Antibody Fv variants against an Actinomycetes EF-hand protein

The surface covered by this antibody Fv consisted of two helical stretches and the loop between them, on an EF-hand domain-containing protein from Actinomycetes. All structures and shifts in binding described here were predicted by computer, and none was observed in an experiment.

Target sequence: MTSALRTTKLRKLFSAYDVDQDGVMDELDVTALAQMWCDTYDLPPRSADWSNIHRQAHRMFRDMPGSLDADGDKKVTIEEWVAWGDDPEFQKFVENSAIPFSMAVFAAADKDRDGRINAQEMMAAQIKGGMSEEETNKAFALLDADGDGYVTTDEYVQASREFYLSDDPAARGNHIAGEL

Starting design: VH: EVQLVESGGGLVQPGGSLRLSCAASGFTFSSYAMNWVRQAPGKGLEWVGEIFSKQDFYTTHYAESVKGRFTISRDDSKNSLYLQMNSLKTEDTAVYYCARITVRRDDKYYVDTGMDPWGQGTTVTVSS VL: DIVMTQTPLSLSVTPGQPASISCKSSQSLLQSDGNSMLNWVLQKPGQSPQRLIYEASKRDSGVPDRFSGSGSGTDFTLKISRVEAEDVGVYYCMQGLIPITFGQGTKLEIK

Here is the predicted structure of the unmutated complex.
């Protein structure tokens, strides 16, 4: 049974993917999401990060439930997405499909390849989208457990996992995409 | 038994047009980016351009020397890659190869690894 | 554009002796996965190109183990431990970022 908290988080995530806000996600939305991340980190086409972001995004979309339209193109409705949060296989999707996409984004953000990112790097897309410095610092502080100004790969992965799966209103990962 | 076979080469005058084809077999064509590379007589290899796979939205890229004159397209239902060459110049004289971009796919990465295989080539001669 | 510089441009080698070809890129080819986007390609006389090495050091299936690639970032080397008659041709390094570029080629001949 998906809690109200998880339903809110899943709807927020879908809204970010649904570029034209029509309640339906398709391959064009997934491509736009992937390209938004590539633009955020100035990734040249074909680079390993560019390719990995695009392909992990499309693999994640392929692993979601959905129906084919008249032309055979896959569509995922917000209702299907939210309902899938109750499916026994949802955790497997998170671990095998959503987390690899999050890791592809982290790898692009981690320019020095030292396994950690600062607030600017982590929140870069949100900052470009108009998130204030105050909101950015607040969200990052919730994830930066030791206060050293960095989030490690493991912390980022755990935060992503909590965002998808946790019913605990105190979980650090609830705020990885900003305020609910 | 992955194979690429180019065709459509020939003699053409400067300013003319020509369309090359590359027929693919032995692999899932729609899953791979495809490239054109040329080799002028007695010279090295020069990349001409690329068309990405369906999952990368068929994006095209061109060498500066051909941009605006050449157009790459593909028809995944026919396992075919095309190069439309317009406003041809004598410096476009070359053997034209198609090549597949290979991928490495594991639990963490899904990245391009270079060109393999290459076709046998088709010769374009631009001469008055 | 990333410039690929090969040295030497020509090699004449006695059969059974080693050969070494250098390739330098004007920018780093190292990617976040720890691999460099560098191929080695052989074009034998009268044939189309064939890939030998990808990701700087990984041999394609069917490529003899006397061929080895090494290097990372900007400096790369192809070595043939014992050159055989069938190894004659032109060797190119190729970088895989867009726009894709090749070295000028190294012609290997048998003495």
């Amino acid at each position: 049974m998906t809690s109200a908290l998880r339903t809110t988080k899943l709807r927020k995530l879908f809204s970010a993917y649904d570029v034209d806000q029509d309640g339906v996600m398709d391959e064009l939305d997934v491509t736009a999401l992937a390209q938004m991340w590539c633009d955020t980190y100035d990734l040249p086409p074909r680079s390993a990060d560019w390719s990995n972001i695009h392909r992990q995004a499309h693999r994640m979309f392929r692993d979601m439930p959905g129906s084919l339209d008249a032309d055979g193109d896959k569509k995922v409705t917000i209702e299907e997405w939210v309902a899938w949060g109750d499916d026994p296989e949802f955790q497997k999707f998170v671990e095998n499909s959503a987390i690899p996409f999050s890791m592809a984004v982290f790898a692009a953000a981690d320019k020095d390849r030292d396994g950690r990112i600062n607030a600017q790097e982590m929140m870069a897309a949100q900052i470009k989208g108009g998130m204030s410095e105050e909101e950015t610092n607040k969200a990052f502080a919730l994830l930066d457990a030791d206060g050293d100004g960095y989030v490690t790969t493991d912390e980022y992965v755990q935060a992503s996992r909590e965002f998808y799966l946790s019913d605990d209103p105190a979980a650090r990962g609830n705020h990885i995409a900003g305020e609910l | 038994e992955v194979q690429l076979v180019e065709s459509g080469g020939g003699l053409v005058q400067p300013g003319g047009s020509l369309r090359l084809s590359c027929a693919a077999s032995g692999f899932t064509f729609s899953s791979y980016a495809m490239n054109w590379v040329r080799q002028a007589p007695g010279k090295g290899l020069e990349w001409v351009g690329e068309i990405f796979s369906k999952q990368d939205f068929y994006t095209t890229h061109y060498a500066e020397s051909v941009k605006g004159r050449f157009t790459i397209s593909r028809d995944d239902s026919k396992n075919s890659l095309y190069l439309q060459m317009n406003s041809l110049k004598t410096e476009d004289t070359a053997v034209y190869y198609c090549a597949r971009i290979t991928v490495r796919r594991d639990d963490k990465y899904y990245v391009d690894t270079g060109m393999d295989p290459w076709g046998q080539g088709t010769t374009v001669t631009v001469s008055s | 554009d990333i410039v690929m510089t090969q040295t030497p441009l020509s090699l004449s080698v006695t059969p059974g002796q080693p050969a070494s070809i250098s390739c330098k890129s004007s920018q780093s080819l190292l990617q976040s996965d720890g691999n460099s986007m560098l191929n080695w390609v052989l074009q034998k006389p009268g044939q189309s190109p064939q890939r030998l090495i990808y990701e700087a050091s990984k041999r394609d299936s069917g490529v003899p183990d006397r061929f080895s690639g090494s290097g990372s970032g900007t400096d790369f080397t192809l070595k043939i431990s014992r050159v055989e008659a069938e190894d004659v041709g032109v060797y190119y390094c190729m970088q895989g970022l867009i726009p894709i570029t090749f070295g000028q080629g190294t012609k290997l001949e048998i003495k």

Binder residues carry H: for the heavy chain or L: for the light, numbered sequentially along each; unprefixed residues belong to the target. In the starting model, H:E50 and H:D112 formed salt bridges with R46 in the target loop, while H:F52, L:M37 and L:I98 lay against it. CDR-H2 also reached T31 and W50 on the helices, and CDR-H3 ran past R55, R59 and R62. Each round was built on, and compared with, the best design so far, called the working design.

Round 1 combined H:F52→L, H:Y110→W and H:V111→N, and predicted engagement with the target fell sharply. H:F52 had rested against R46 and W50, H:Y110 had made backbone hydrogen bonds to N52 and R55, and H:V111 had touched A48. The variant could not be placed reliably, and no single change could be blamed. The starting design was retained.

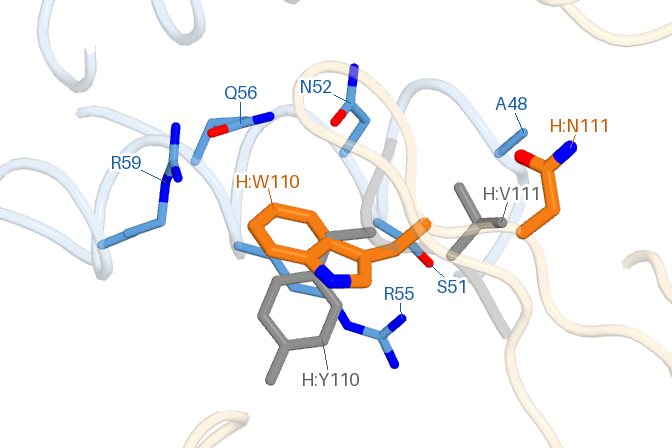
H:Y110→W and H:V111→N near target A48, N52 and R55, with old side chains gray, new ones orange and target residues blue. In every panel, a dashed line is a polar contact in that particular model; the discussion ignores those that don't recur across predictions.

Round 2, H:D56→Y, was predicted to leave the binder better able to bind. This CDR-H2 aspartate had touched W50 and paired with R55. Tyrosine gave up the salt bridge but lay against T31, W50 and H54, suggesting that a broad ring suited this spot better than a charge. The binder also shifted: H:Q55 gained hydrogen bonds to T31 and the E27 backbone, H:F57 reached A32, and H:R105 escaped the like charges of R59 and R62, though H:K108 lost its backbone bond to N52. This became the working design.

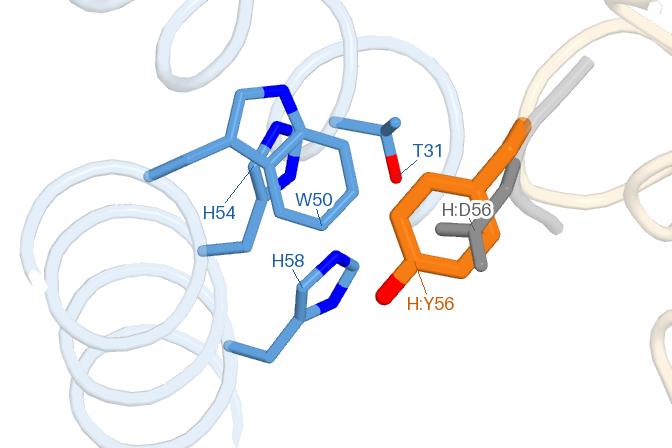
H:D56→Y with target T31, W50, H54 and H58, the old binder overlaid on the new pose.

In round 3, H:F57→S made the modelled binding far worse. The phenylalanine, also in CDR-H2, had covered T31 and A32, and with serine no dependable arrangement emerged. A small polar side chain probably could not replace the ring's nonpolar contact with the helix. The change was dropped.

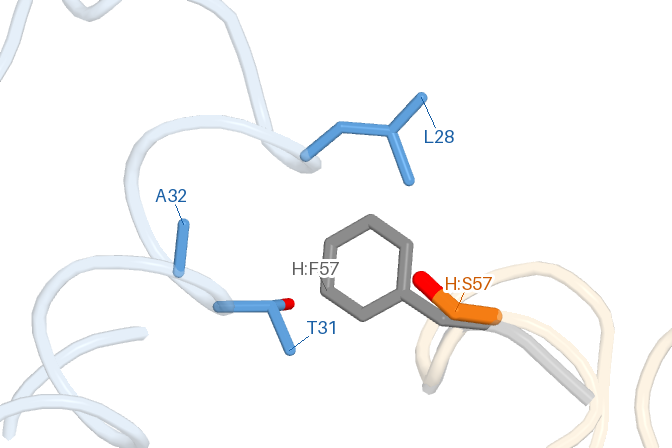
H:F57→S with target L28, T31 and A32, the variant overlaid on the earlier pose.

Round 4 introduced H:K108→D, and predicted engagement intensified. The CDR-H3 lysine had lain against R62, putting two positive side chains together. Aspartate kept the contact and added a salt bridge to R62, so complementary charge was the likely benefit. The change joined H:Y56 in the working design.

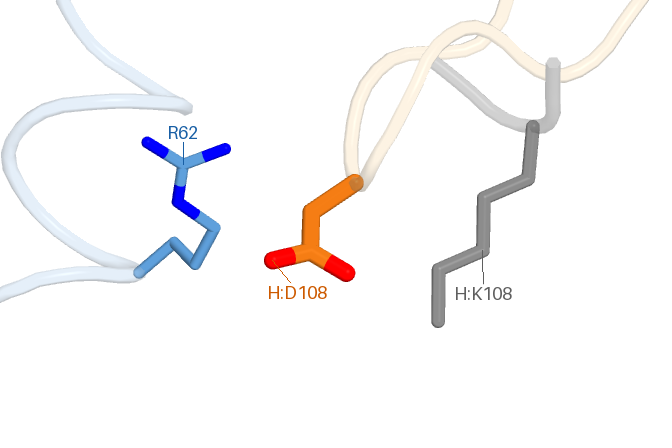
H:K108→D beside target R62, the old binder overlaid on the new pose.

Round 5 brought together H:F57→I, H:D107→W and L:M37→D, which were expected to leave the binder far less able to bind. The original residues had covered T31 and A32, paired with R62, and touched R46, respectively. No trustworthy placement was found for the variant. Loss of the ring, the charge or the methionine contact might each have contributed, and none of the changes was kept.

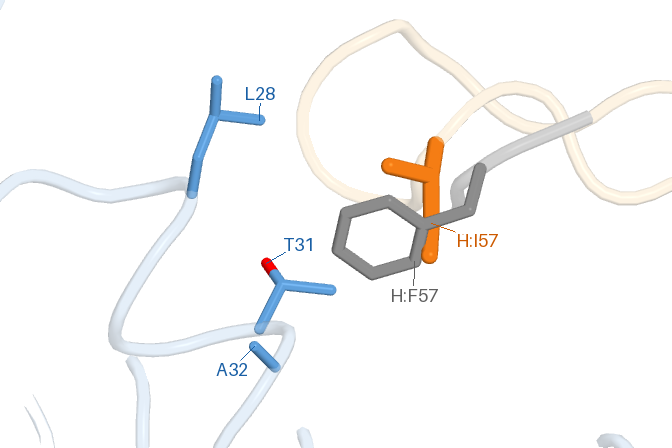
H:F57→I beside target L28, T31 and A32.

In round 6, H:Q55→Y, H:D106→W and L:Q31→N made computed binding much worse. H:Q55 had hydrogen-bonded to T31 and the E27 backbone, H:D106 had paired with R55, and L:Q31 in CDR-L1 had bonded to S51 and the R46 backbone. These polar links were all put at risk together, but the variant's position was too uncertain to show which mattered. The working design stood.

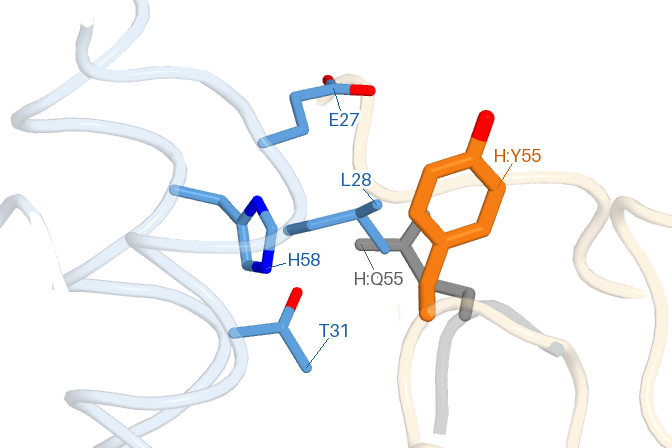
H:Q55→Y among target E27, L28, T31 and H58.

Round 7 tried H:I101→L, L:Q31→F and L:I98→A, and predicted engagement dropped steeply. H:I101 had touched R46, while L:I98 had leaned on P45 and shared a backbone hydrogen bond with it. Phenylalanine could not supply the side-chain hydrogen bonds of L:Q31, and alanine offered less surface than isoleucine. Without a reliable model of the complex, these remained possible explanations only. The variant was set aside.

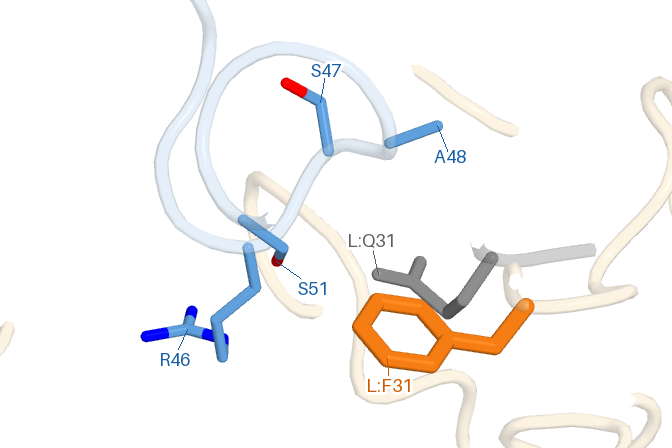
L:Q31→F beside target R46, S47, A48 and S51.

Round 8, with H:F52→Y, H:D108→Y and L:G96→W, was predicted to leave the binder less able to bind. H:Y52 only grazed P45 and R46, where phenylalanine had sat against R46 and W50. H:Y108 lay along R59 and R62 without the salt bridge. L:W96 gained close contact and a backbone hydrogen bond with R46, which glycine had scarcely reached, and L:L97 also met R46. However, L:Q31 lost its hydrogen bonds and L:S32 left N52. The losses apparently outweighed the gains, and nothing was carried forward.

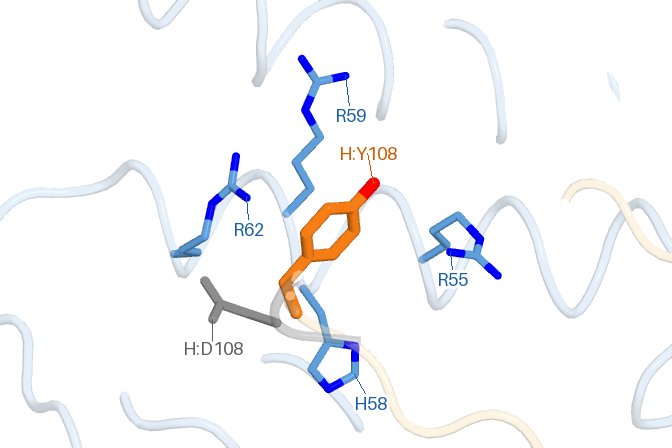
H:D108→Y with target R55, H58, R59 and R62.

In round 9, H:Q55→F, H:F57→W and L:L97→W made modelled binding far worse. H:F55 lost the glutamine's hydrogen bonds and found no lasting contact, H:W57 merely brushed T31, and L:W97 touched S47 as leucine had. The binder shifted, and H:D108 no longer rested against R62. The larger rings may have fitted poorly, though their effects could not be separated. All were discarded.

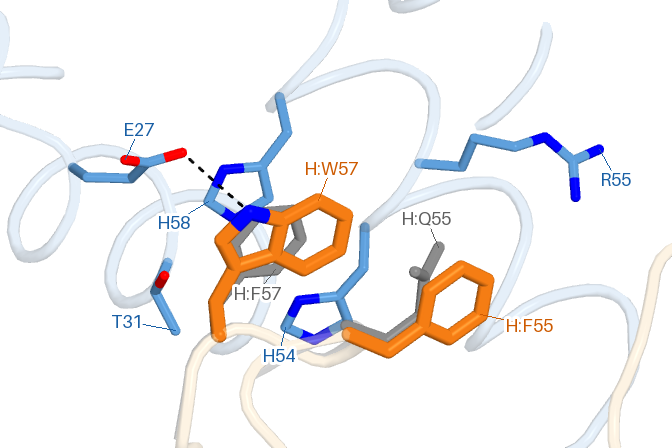
H:F57→W and H:Q55→F near target E27, T31, H54 and H58, the old binder overlaid on the new pose.

Round 10 made the single change H:Y109→R, and predicted engagement faded greatly. The CDR-H3 tyrosine had lain across H54, R55 and H58. Arginine kept the histidines but lost R55, and H:F52 came away from R46. A positive charge was plausibly unwelcome beside R55, and the tyrosine stayed.

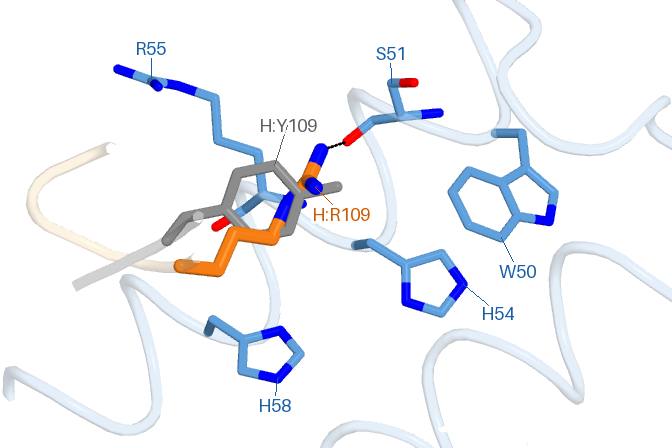
H:Y109→R with target W50, H54, R55 and H58.

Round 11, H:F57→V, was expected to leave the binder much less able to bind. Valine made no consistent contact where phenylalanine had covered T31 and A32. Taken with the serine result, this suggested that the position needed the ring's reach and shape, and that being nonpolar was not enough. Phenylalanine was retained.

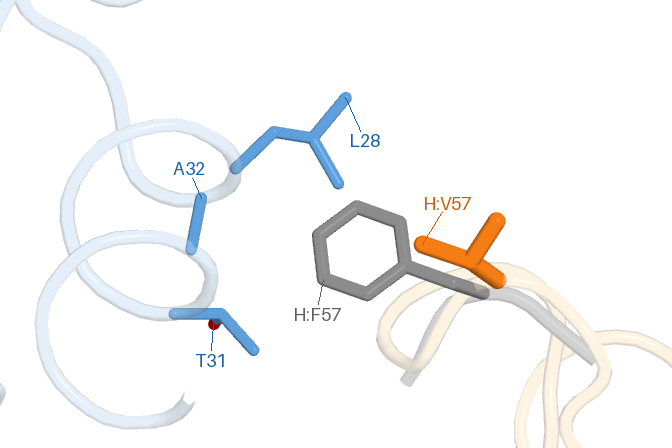
H:F57→V beside target L28, T31 and A32.

In round 12, H:E50→D made predicted binding worse. Either acid at this CDR-H2 position formed a salt bridge with R46, and the variant even gained one between H:D107 and R59. The contacts therefore did not explain the decline, although the shorter side chain may have met R46 less comfortably. Glutamate stayed.

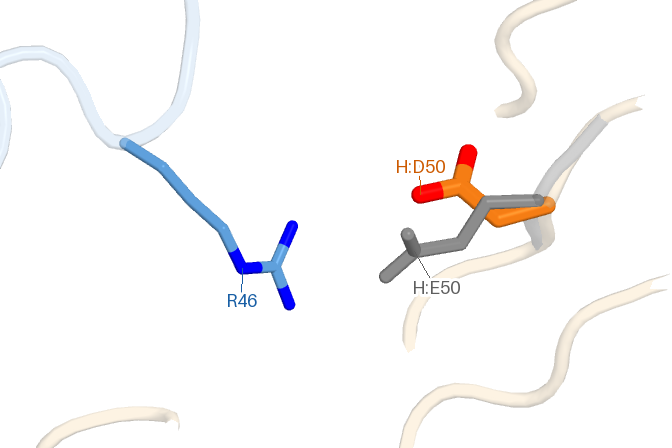
H:E50→D beside target R46.

Round 13 tested L:I98→T, and predicted engagement remained about steady. Threonine preserved this CDR-L3 residue's contact and backbone hydrogen bond with P45 and added a hydrogen bond to R46, while H:F52 also reached P45. The new bond may only have offset the cost of taking a hydroxyl out of water. The working design kept isoleucine.

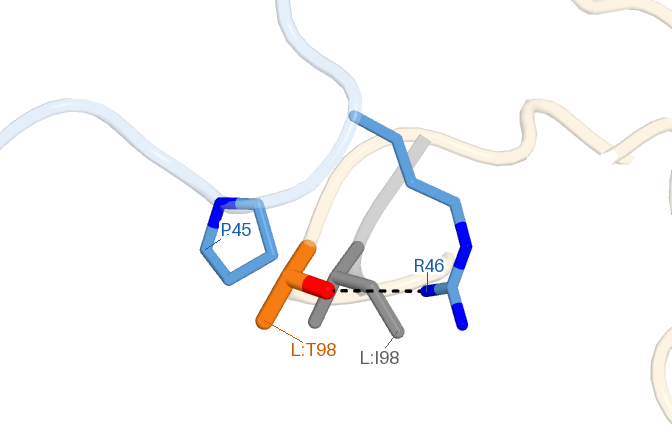
L:I98→T beside target P45 and R46.

Round 14 combined H:Q55→L, H:D106→G and L:L97→V, which were predicted to leave the binder better able to bind. H:L55 exchanged the glutamine's polar links for contact with E27 and H58 and a backbone hydrogen bond to T31. H:G106 gave up the R55 salt bridge and made no regular contact, while L:V97 touched R46 as well as S47. Elsewhere H:F57 gained L28, H:D108 lost its close contact with R62, and H:Y109 left H54. A closer fit may have outweighed the lost bonds, but no change could be credited alone. All three were kept.

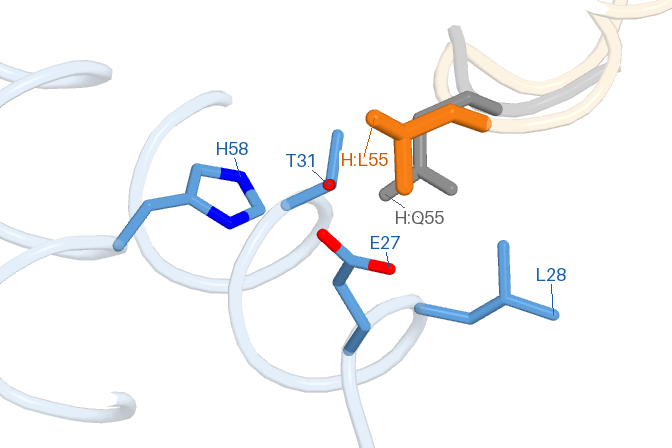
H:Q55→L among target E27, L28, T31 and H58.

The best design overall came from round 14 and ranked far above the start in predicted binding. It carried H:Q55→L, H:D56→Y, H:D106→G, H:K108→D and L:L97→V, and its interface was modelled with confidence.

Final design: VH: EVQLVESGGGLVQPGGSLRLSCAASGFTFSSYAMNWVRQAPGKGLEWVGEIFSKLYFYTTHYAESVKGRFTISRDDSKNSLYLQMNSLKTEDTAVYYCARITVRRGDDYYVDTGMDPWGQGTTVTVSS VL: DIVMTQTPLSLSVTPGQPASISCKSSQSLLQSDGNSMLNWVLQKPGQSPQRLIYEASKRDSGVPDRFSGSGSGTDFTLKISRVEAEDVGVYYCMQGVIPITFGQGTKLEIK

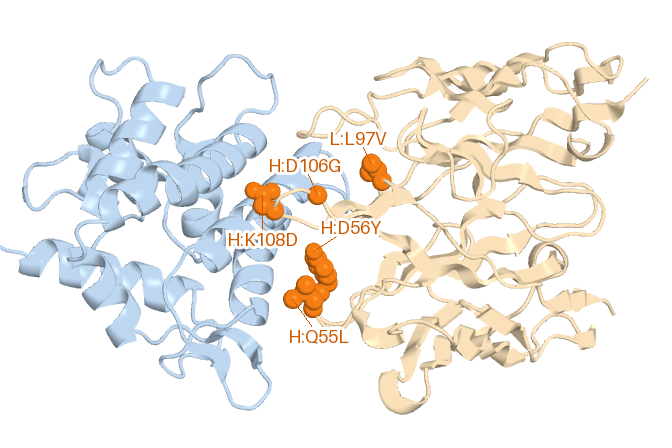
The whole final complex, with the target pale blue, the binder pale orange and side chains that differ from the start as orange spheres.

On the helices, the predictions favored aromatic side chains: phenylalanine at H:57 over L28, T31 and A32, tyrosine at H:56 against T31, W50 and H54, and tyrosine at H:109 along R55. Leucine at H:55 accompanied an improvement, though only in combination. Near the target's arginines, they preferred aspartate to lysine at H:108, where it paired with R62 and, in the final model, R59.

At the loop, the favored designs held R46 between glutamate at H:50 and aspartate at H:112, surrounded by the nonpolar H:F52, H:I101, L:M37 and L:V97. L:Q31 supplied hydrogen bonds, and L:98 accepted isoleucine or threonine beside P45. The predictions argued against small residues at H:57, arginine at H:109 and a shorter acid at H:50. Every combination that introduced a bulky aromatic residue also fared worse, although none isolated the cause.